# Substitutions in an antibody Fv against a GIY-YIG domain-containing protein

Target: MHYVYLIKSIHFPEIFYVGYTTNLEQRLKTHNKGGSTFTQEFRPWEPVVILCFADEKKAKEFEGYLKTQSGRAFAKKRFW

Starting Fv: VH: QVQLQQSGPRLVRPSQTLSLTCAISGDSITSRLATWSWIRQSPSRGLEWLGRTLYRSSWDNKYAVSVESRITVNPDTSRNQFTLQLNSVTPEDTALYYCARIDLGEFAGGPSVYWGQGTLVTVSS VL: QSALTQPASVSGSPGQSITISCTGTSSIDLEDLFVHWYQQHPDKAPKVLLYEDDNRPSGVSSRFSGSKSGNTASLTISGLQAEDQADYHCQSYDSDIGAVFGGGTKLTVL

Computed backbone of the complex, before any changes:
């Protein structure tokens, strides 16, 4: 299965991160262990929305959408 | 567009302090999405992360263990810039020095790194 | 010495696939960390090629892919092209040490 996840920083709740993975549990653990240059500074993270897709192409397209200005506006309105 | 402009001397004598400045345009040094880093590159050791500063409620600094006794990274909000000071340099500190903005890439195509133009610093008598 | 081990050089012909490895040391276990890959052309700063093991930034060709198994991460370039001739650096982040890089791999396209 293909996951698009939206996580937020517990200490900086306006800071959100959108990612894609096929191994959701391990990916979230790695973000919280501080193993990413990019997300380490905002630990700890907690999930806000997890979307599960059967189709890889659809999952990656939706992740890409959430990373546009219109996708950002959608996510702010519907997920926050 | 975020741009990083470096300045500073290109020749430093052994035992002196290497000082470099990175001026930021297109973003604020107090941006909550970014860390402000110094990275150097040499043929013998490749890329080396030296340290970074970031703004939370106050300035927070972290340095590589290999240089932490000699390094200071100083933010300057009034000039929108940050500096590297590396004390007691030796010829092994000869390298191409980059400043960098490490960006979370929250909703903009993924994480990214914005680099300064690089400054080749030679440590020699 | 680099904190991550990469081969010093690799080569391939146009159209081939090549793989560049990145292996953790005794102090760095990549299984528990993300690996990022940077591409660097001569006289230019590195740019993010892949992040968090296998993710491609916008604008990076699908010919570039990443994987990780145990303490070894791999960058694979399929359909090799002349413009792929560059240096490639792997990078990870350890919460105690900070950002750590491999020694870099020079890719030559023959």

The site centred on the target's loop from G35 to F42, along with strand residue Y17 and helical residues R27, K33 and K67. VH began over E14, Y17, F38 and E41, while VL met the stretch from R27 to Q40 and reached Y17 and K67.

All structures, and all gains, losses and ties described here, were computed rather than measured. Binder residues carry VH or VL and are numbered sequentially along each chain, and unprefixed residues belong to the target. Each step was made on the reference, meaning the best design up to that point.

## CDR-H3 and the neighbouring VL loops

Step 1, VH F107L, left predicted binding about the same. This CDR-H3 phenylalanine had rested against F16, V18, R72 and W80, whereas leucine found no lasting partner. The ring's contacts apparently added little, and the starting Fv remained the reference.

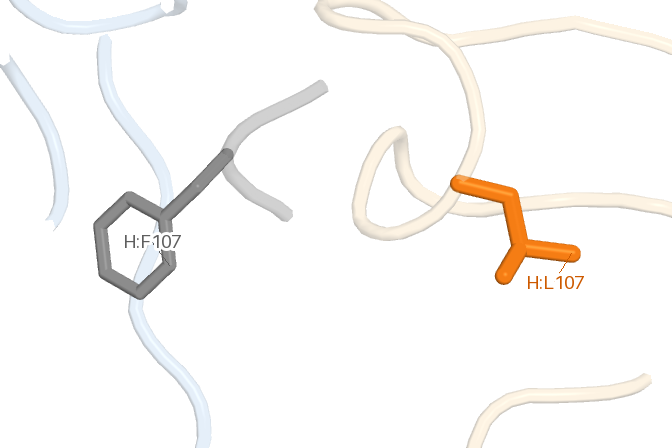
VH F107L, with the old binder overlaid on the new pose, the old side chain gray and the new one orange; target residues, blue in close-ups, are too distant to appear here. Each close-up shows one of several predicted models, with close polar atoms joined by dashes; the description keeps to bonds found in a majority of the models.

With VH G109D in step 2, the design was about as likely to bind, by the model. Glycine had only grazed K67, and aspartate made no persistent contact despite the opposite charge nearby. The substitution was not kept.

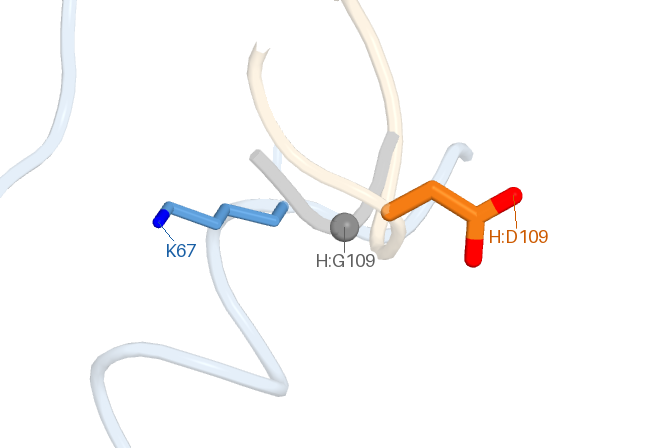
VH G109D beside target K67.

Step 3 combined VH G110Y with VL L33F and was predicted to bind more tightly. In CDR-L1, a leucine that had skimmed T30 and G35 became a ring lying against G34, where the lack of a side chain leaves backbone accessible. VH Y110 only brushed K67, as glycine had. Elsewhere, VL E52 gained a backbone hydrogen bond to R27, and VL Y93 lost its packing against T37. Neither substitution could be credited alone, and both entered the reference.

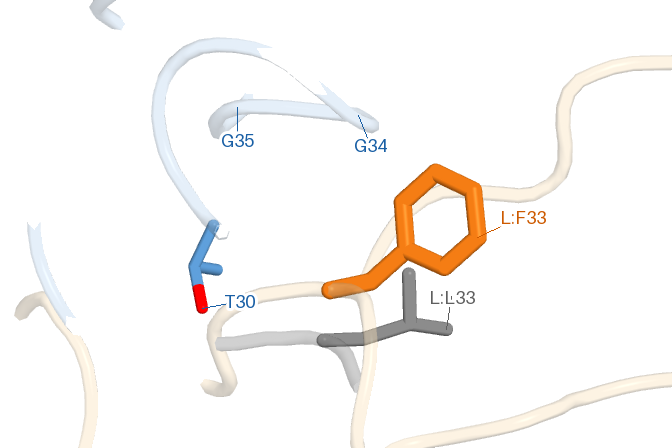
VL L33F with target T30, G34 and G35.

Pairing VH A108K with VL D54T in step 4 made binding much less likely, by the model. The CDR-L2 aspartate had formed a salt bridge with R27, which neutral threonine hardly reached. In CDR-H3, lysine lost even alanine's faint contact with K67. The missing bridge was a plausible cause, though added positive charge near K67 may also have mattered. Both were discarded.

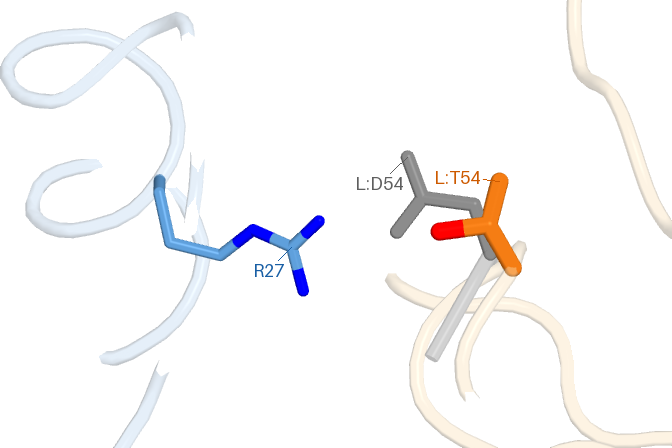
VL D54T beside target R27.

Step 5, VH V113Y with VL D32Q, was predicted to bind far more weakly. Glutamine still lay against K33 but could not keep aspartate's salt bridge, and the VL E52 backbone bond to R27 disappeared. Tyrosine met F38, as valine had. Either the lost charge or the extra bulk in CDR-H3 could have been responsible, and the reference stood.

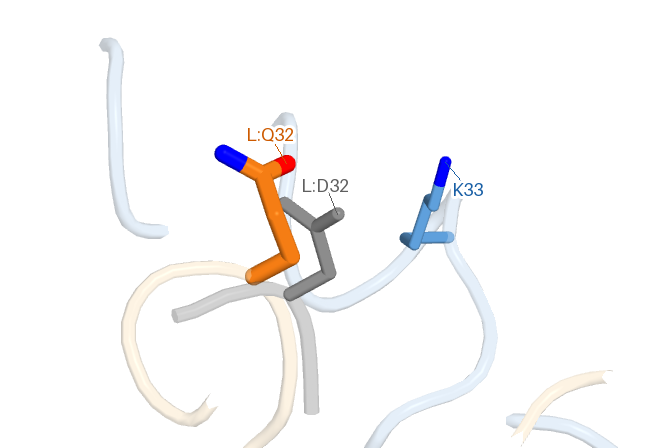
VL D32Q beside target K33.

VH L104A, in step 6, gave a design more likely to bind, by the model. Leucine had nestled among Y17, F38, T39 and F42, while alanine only brushed F38 and F42. However, VH G105 gained a main-chain hydrogen bond with F38, VH F107 settled against Y17 as VH P111 left it, and VL H36 bonded to T37. The smaller side chain may have let CDR-H3 seat its backbone better. This became the reference.

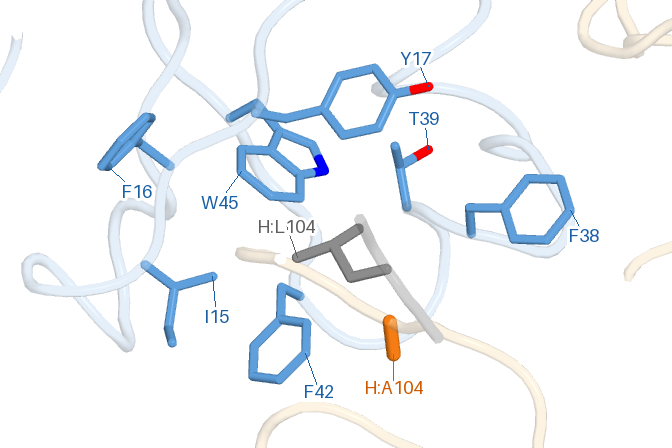
VH L104A among target residues including Y17, F38, T39 and F42.

## CDR-L2 near Y20, and CDR-L1 along the T30 helix

Step 7 introduced VL N55K, and predicted binding became much weaker. Asparagine had hydrogen-bonded to the backbone of Y20. Lysine instead formed a salt bridge with E63, but sat near the positive R27 and K67, and the bridge from VL D54 to R27 was lost. The new ion pair apparently could not repay these costs, so asparagine stayed.

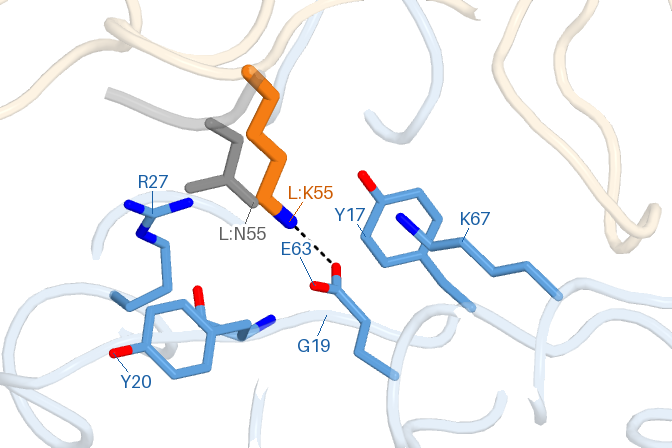
VL N55K with target residues including Y20, R27, E63 and K67.

In step 8, VH Y110H plus VL N55L left the Fv far less likely to bind, by the model. Leucine could not supply the hydrogen bond to Y20. The VH tyrosine had by now settled against K67, which histidine scarcely reached. A main-chain bond between VH G109 and K67 also vanished, as did VH F107's packing against Y17. Both substitutions were dropped, and although their effects were inseparable, the result again suggested a role for the Y20 bond.

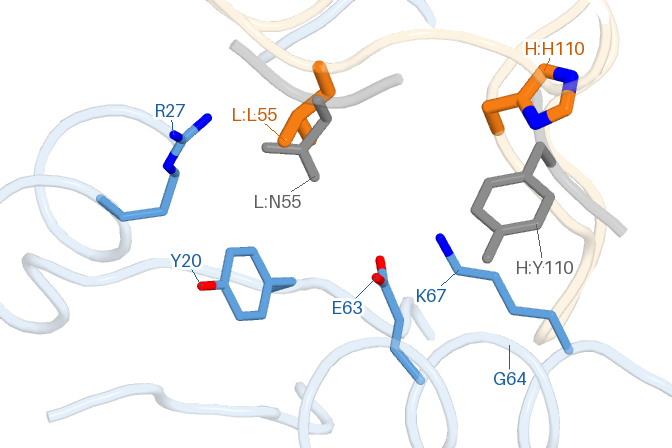
VL N55L and VH Y110H with target Y20, R27, E63, G64 and K67.

VL E31Y made no appreciable difference to predicted binding in step 9. Glutamate had been in marginal contact with Q26 and T30, and tyrosine merely skimmed Q26. The position looked peripheral, and the reference was unchanged.

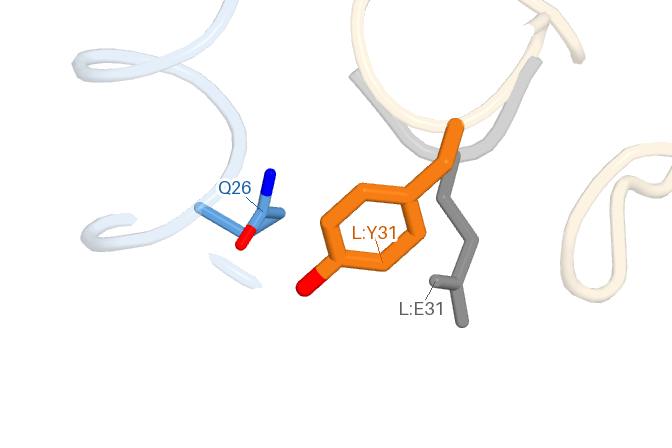
VL E31Y beside target Q26.

Step 10, VL F34N, was predicted to bind much more weakly. Phenylalanine had covered R27, T30, H31, G35 and S36, where the helix runs into the loop. Asparagine made hydrogen bonds to R27, T30 and G35 but covered less, and F38 lost its contacts with VH I102 and VH G105. The polar bonds seemed a poor exchange for broad aromatic packing, and phenylalanine was retained.

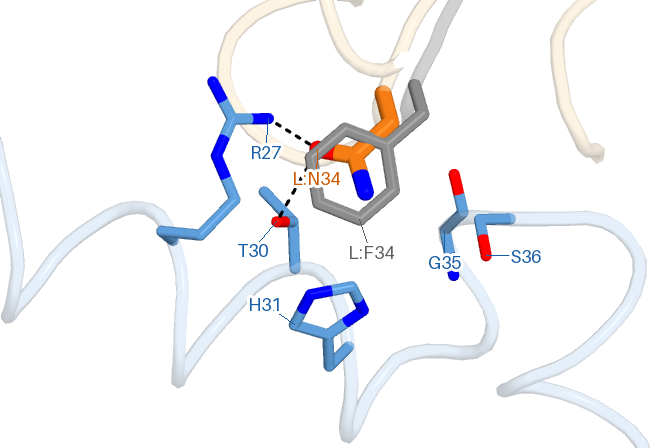
VL F34N with target R27, T30, H31, G35 and S36.

## The CDR3 loops around Y17, T37 and F38

Step 11 joined VH F107I to VL A99M, making the Fv more likely to bind, by the model. Isoleucine preserved the ring's packing against Y17. In CDR-L3, methionine reached T37 where alanine had made no stable contact, while VH I102 and VL H36 each gave up a contact with that threonine. Methionine's reach was an attractive explanation, but it was never tested alone. The pair was carried forward as the reference.

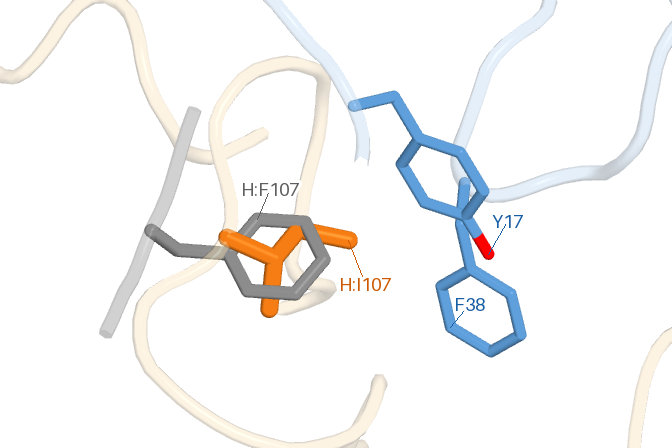
VH F107I with target Y17 and F38.

After VH G105R in step 12, predicted binding was far weaker. Arginine lay against I15 and F42 but brought its charge close to R72, and glycine's main-chain bond with F38 was gone. VH E106 also lost a salt bridge to K76, and VH I107 came away from Y17. Bulk and repulsion probably unsettled the loop, and glycine was kept.

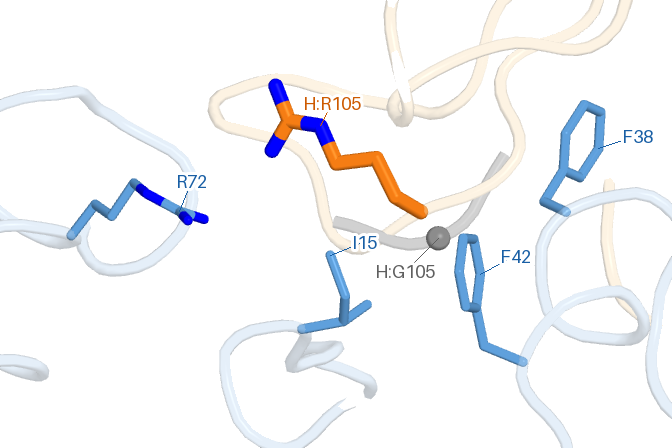
VH G105R with target I15, F38, F42 and R72.

## The VL face around R27, G34 and S36

Step 13, VL F33H, was predicted to bind about as tightly as the reference. Histidine only grazed T30 and G34, where phenylalanine had rested on G34, suggesting that this packing was not essential. The substitution was not adopted.

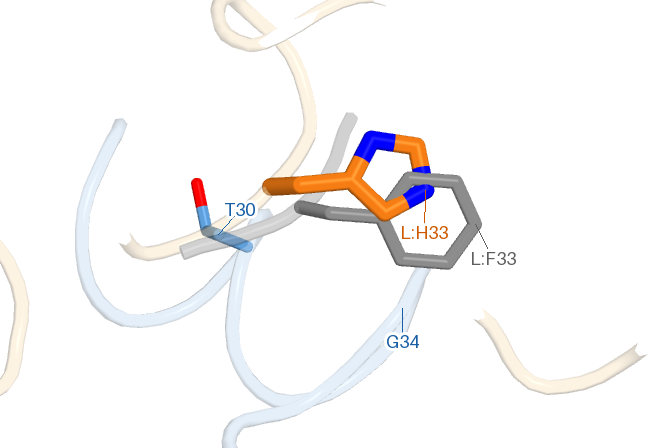
VL F33H with target T30 and G34.

VL Y51F and VL D54Q together made binding much less likely in step 14, by the model. Removing the framework tyrosine's hydroxyl abolished its hydrogen bond to K67, while glutamine replaced the R27 salt bridge with glancing contacts to T22 and R27. This echoed step 4, though again the loss of VL D54 was not isolated. Neither was kept.

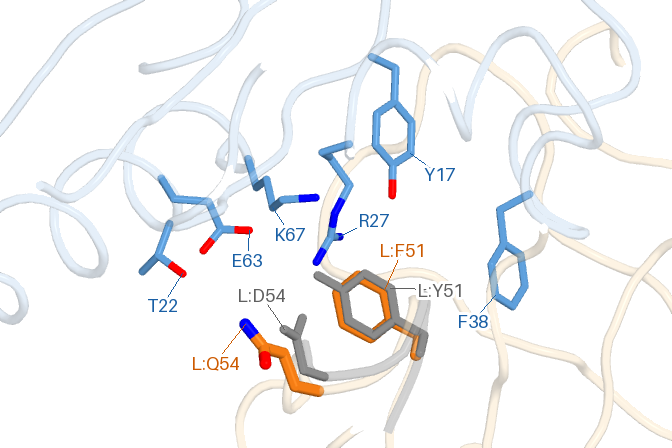
VL Y51F and VL D54Q with target residues including Y17, T22, R27, F38 and K67.

With VL F34T, step 15 was predicted to bind more weakly. Threonine kept the packing against R27 and hydrogen-bonded to G35 and S36, but no longer covered T30 or H31. Neighbouring VL D32 and VL F33 lost their packing too. The penalty was milder than for asparagine, yet both results pointed to a need for the ring, which stayed.

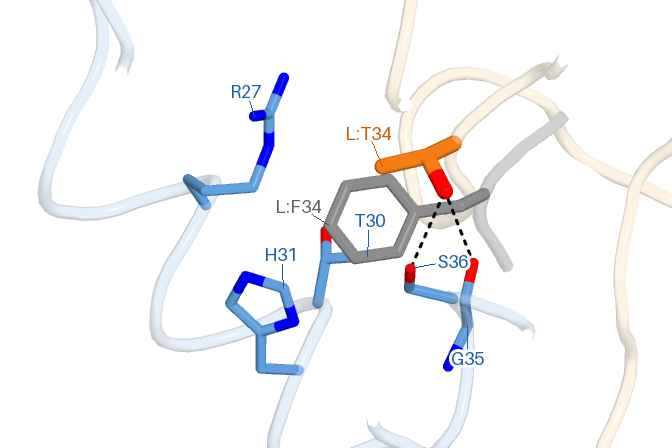
VL F34T with target R27, T30, H31, G35 and S36.

Step 16, VL E52D, left the design far less likely to bind, by the model. Aspartate retained the charge and the hydrogen bonds to Y17 and S36, but lost glutamate's packing against both and its backbone bond to R27. VL Y93 also lost its hydrogen bond to Q40. Side-chain length therefore seemed to matter, and glutamate remained.

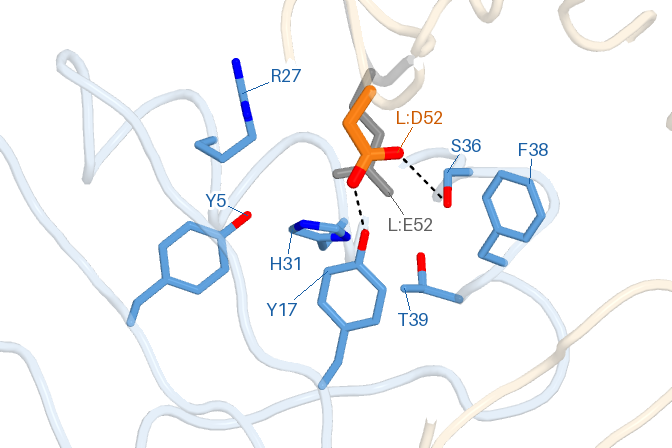
VL E52D with target residues including Y17, R27 and S36.

## The interface as a whole

The best design was the reference from step 11: VH: QVQLQQSGPRLVRPSQTLSLTCAISGDSITSRLATWSWIRQSPSRGLEWLGRTLYRSSWDNKYAVSVESRITVNPDTSRNQFTLQLNSVTPEDTALYYCARIDAGEIAGYPSVYWGQGTLVTVSS VL: QSALTQPASVSGSPGQSITISCTGTSSIDLEDFFVHWYQQHPDKAPKVLLYEDDNRPSGVSSRFSGSKSGNTASLTISGLQAEDQADYHCQSYDSDIGMVFGGGTKLTVL

It carried VH L104A, VH F107I, VH G110Y, VL L33F and VL A99M. It was predicted to bind far more tightly than the starting Fv, with a confidently modelled interface.

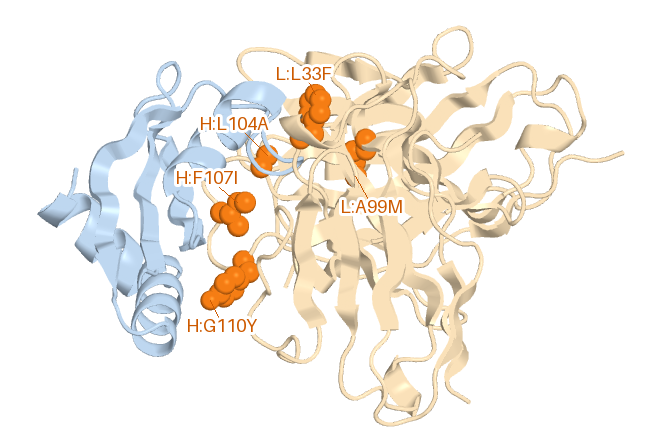
The final complex, with the target pale blue, the binder pale orange and the side chains that differ from the start as orange spheres.

On VL, the predictions favoured an aromatic ring at VL 34 over the helix-to-loop junction, glutamate at VL 52 to reach Y17 and S36, and asparagine at VL 55 for the Y20 backbone. Paired substitutions supported, less directly, acids at VL 32 and VL 54 facing K33 and R27, tyrosine at VL 51 for K67, and methionine at VL 99 against T37. VL 31 and VL 33 were more tolerant.

In CDR-H3, they favoured small residues at VH 104 and VH 105, apparently letting the backbone pair with F38. A hydrophobic residue at VH 107 against Y17 and tyrosine at VH 110 against K67 accompanied the gains. The changes to avoid, by the model, were positive charge beside R27, K67 or R72, bulk at VH 104 or VH 105, small polar replacements for VL F34, and shortening VL E52.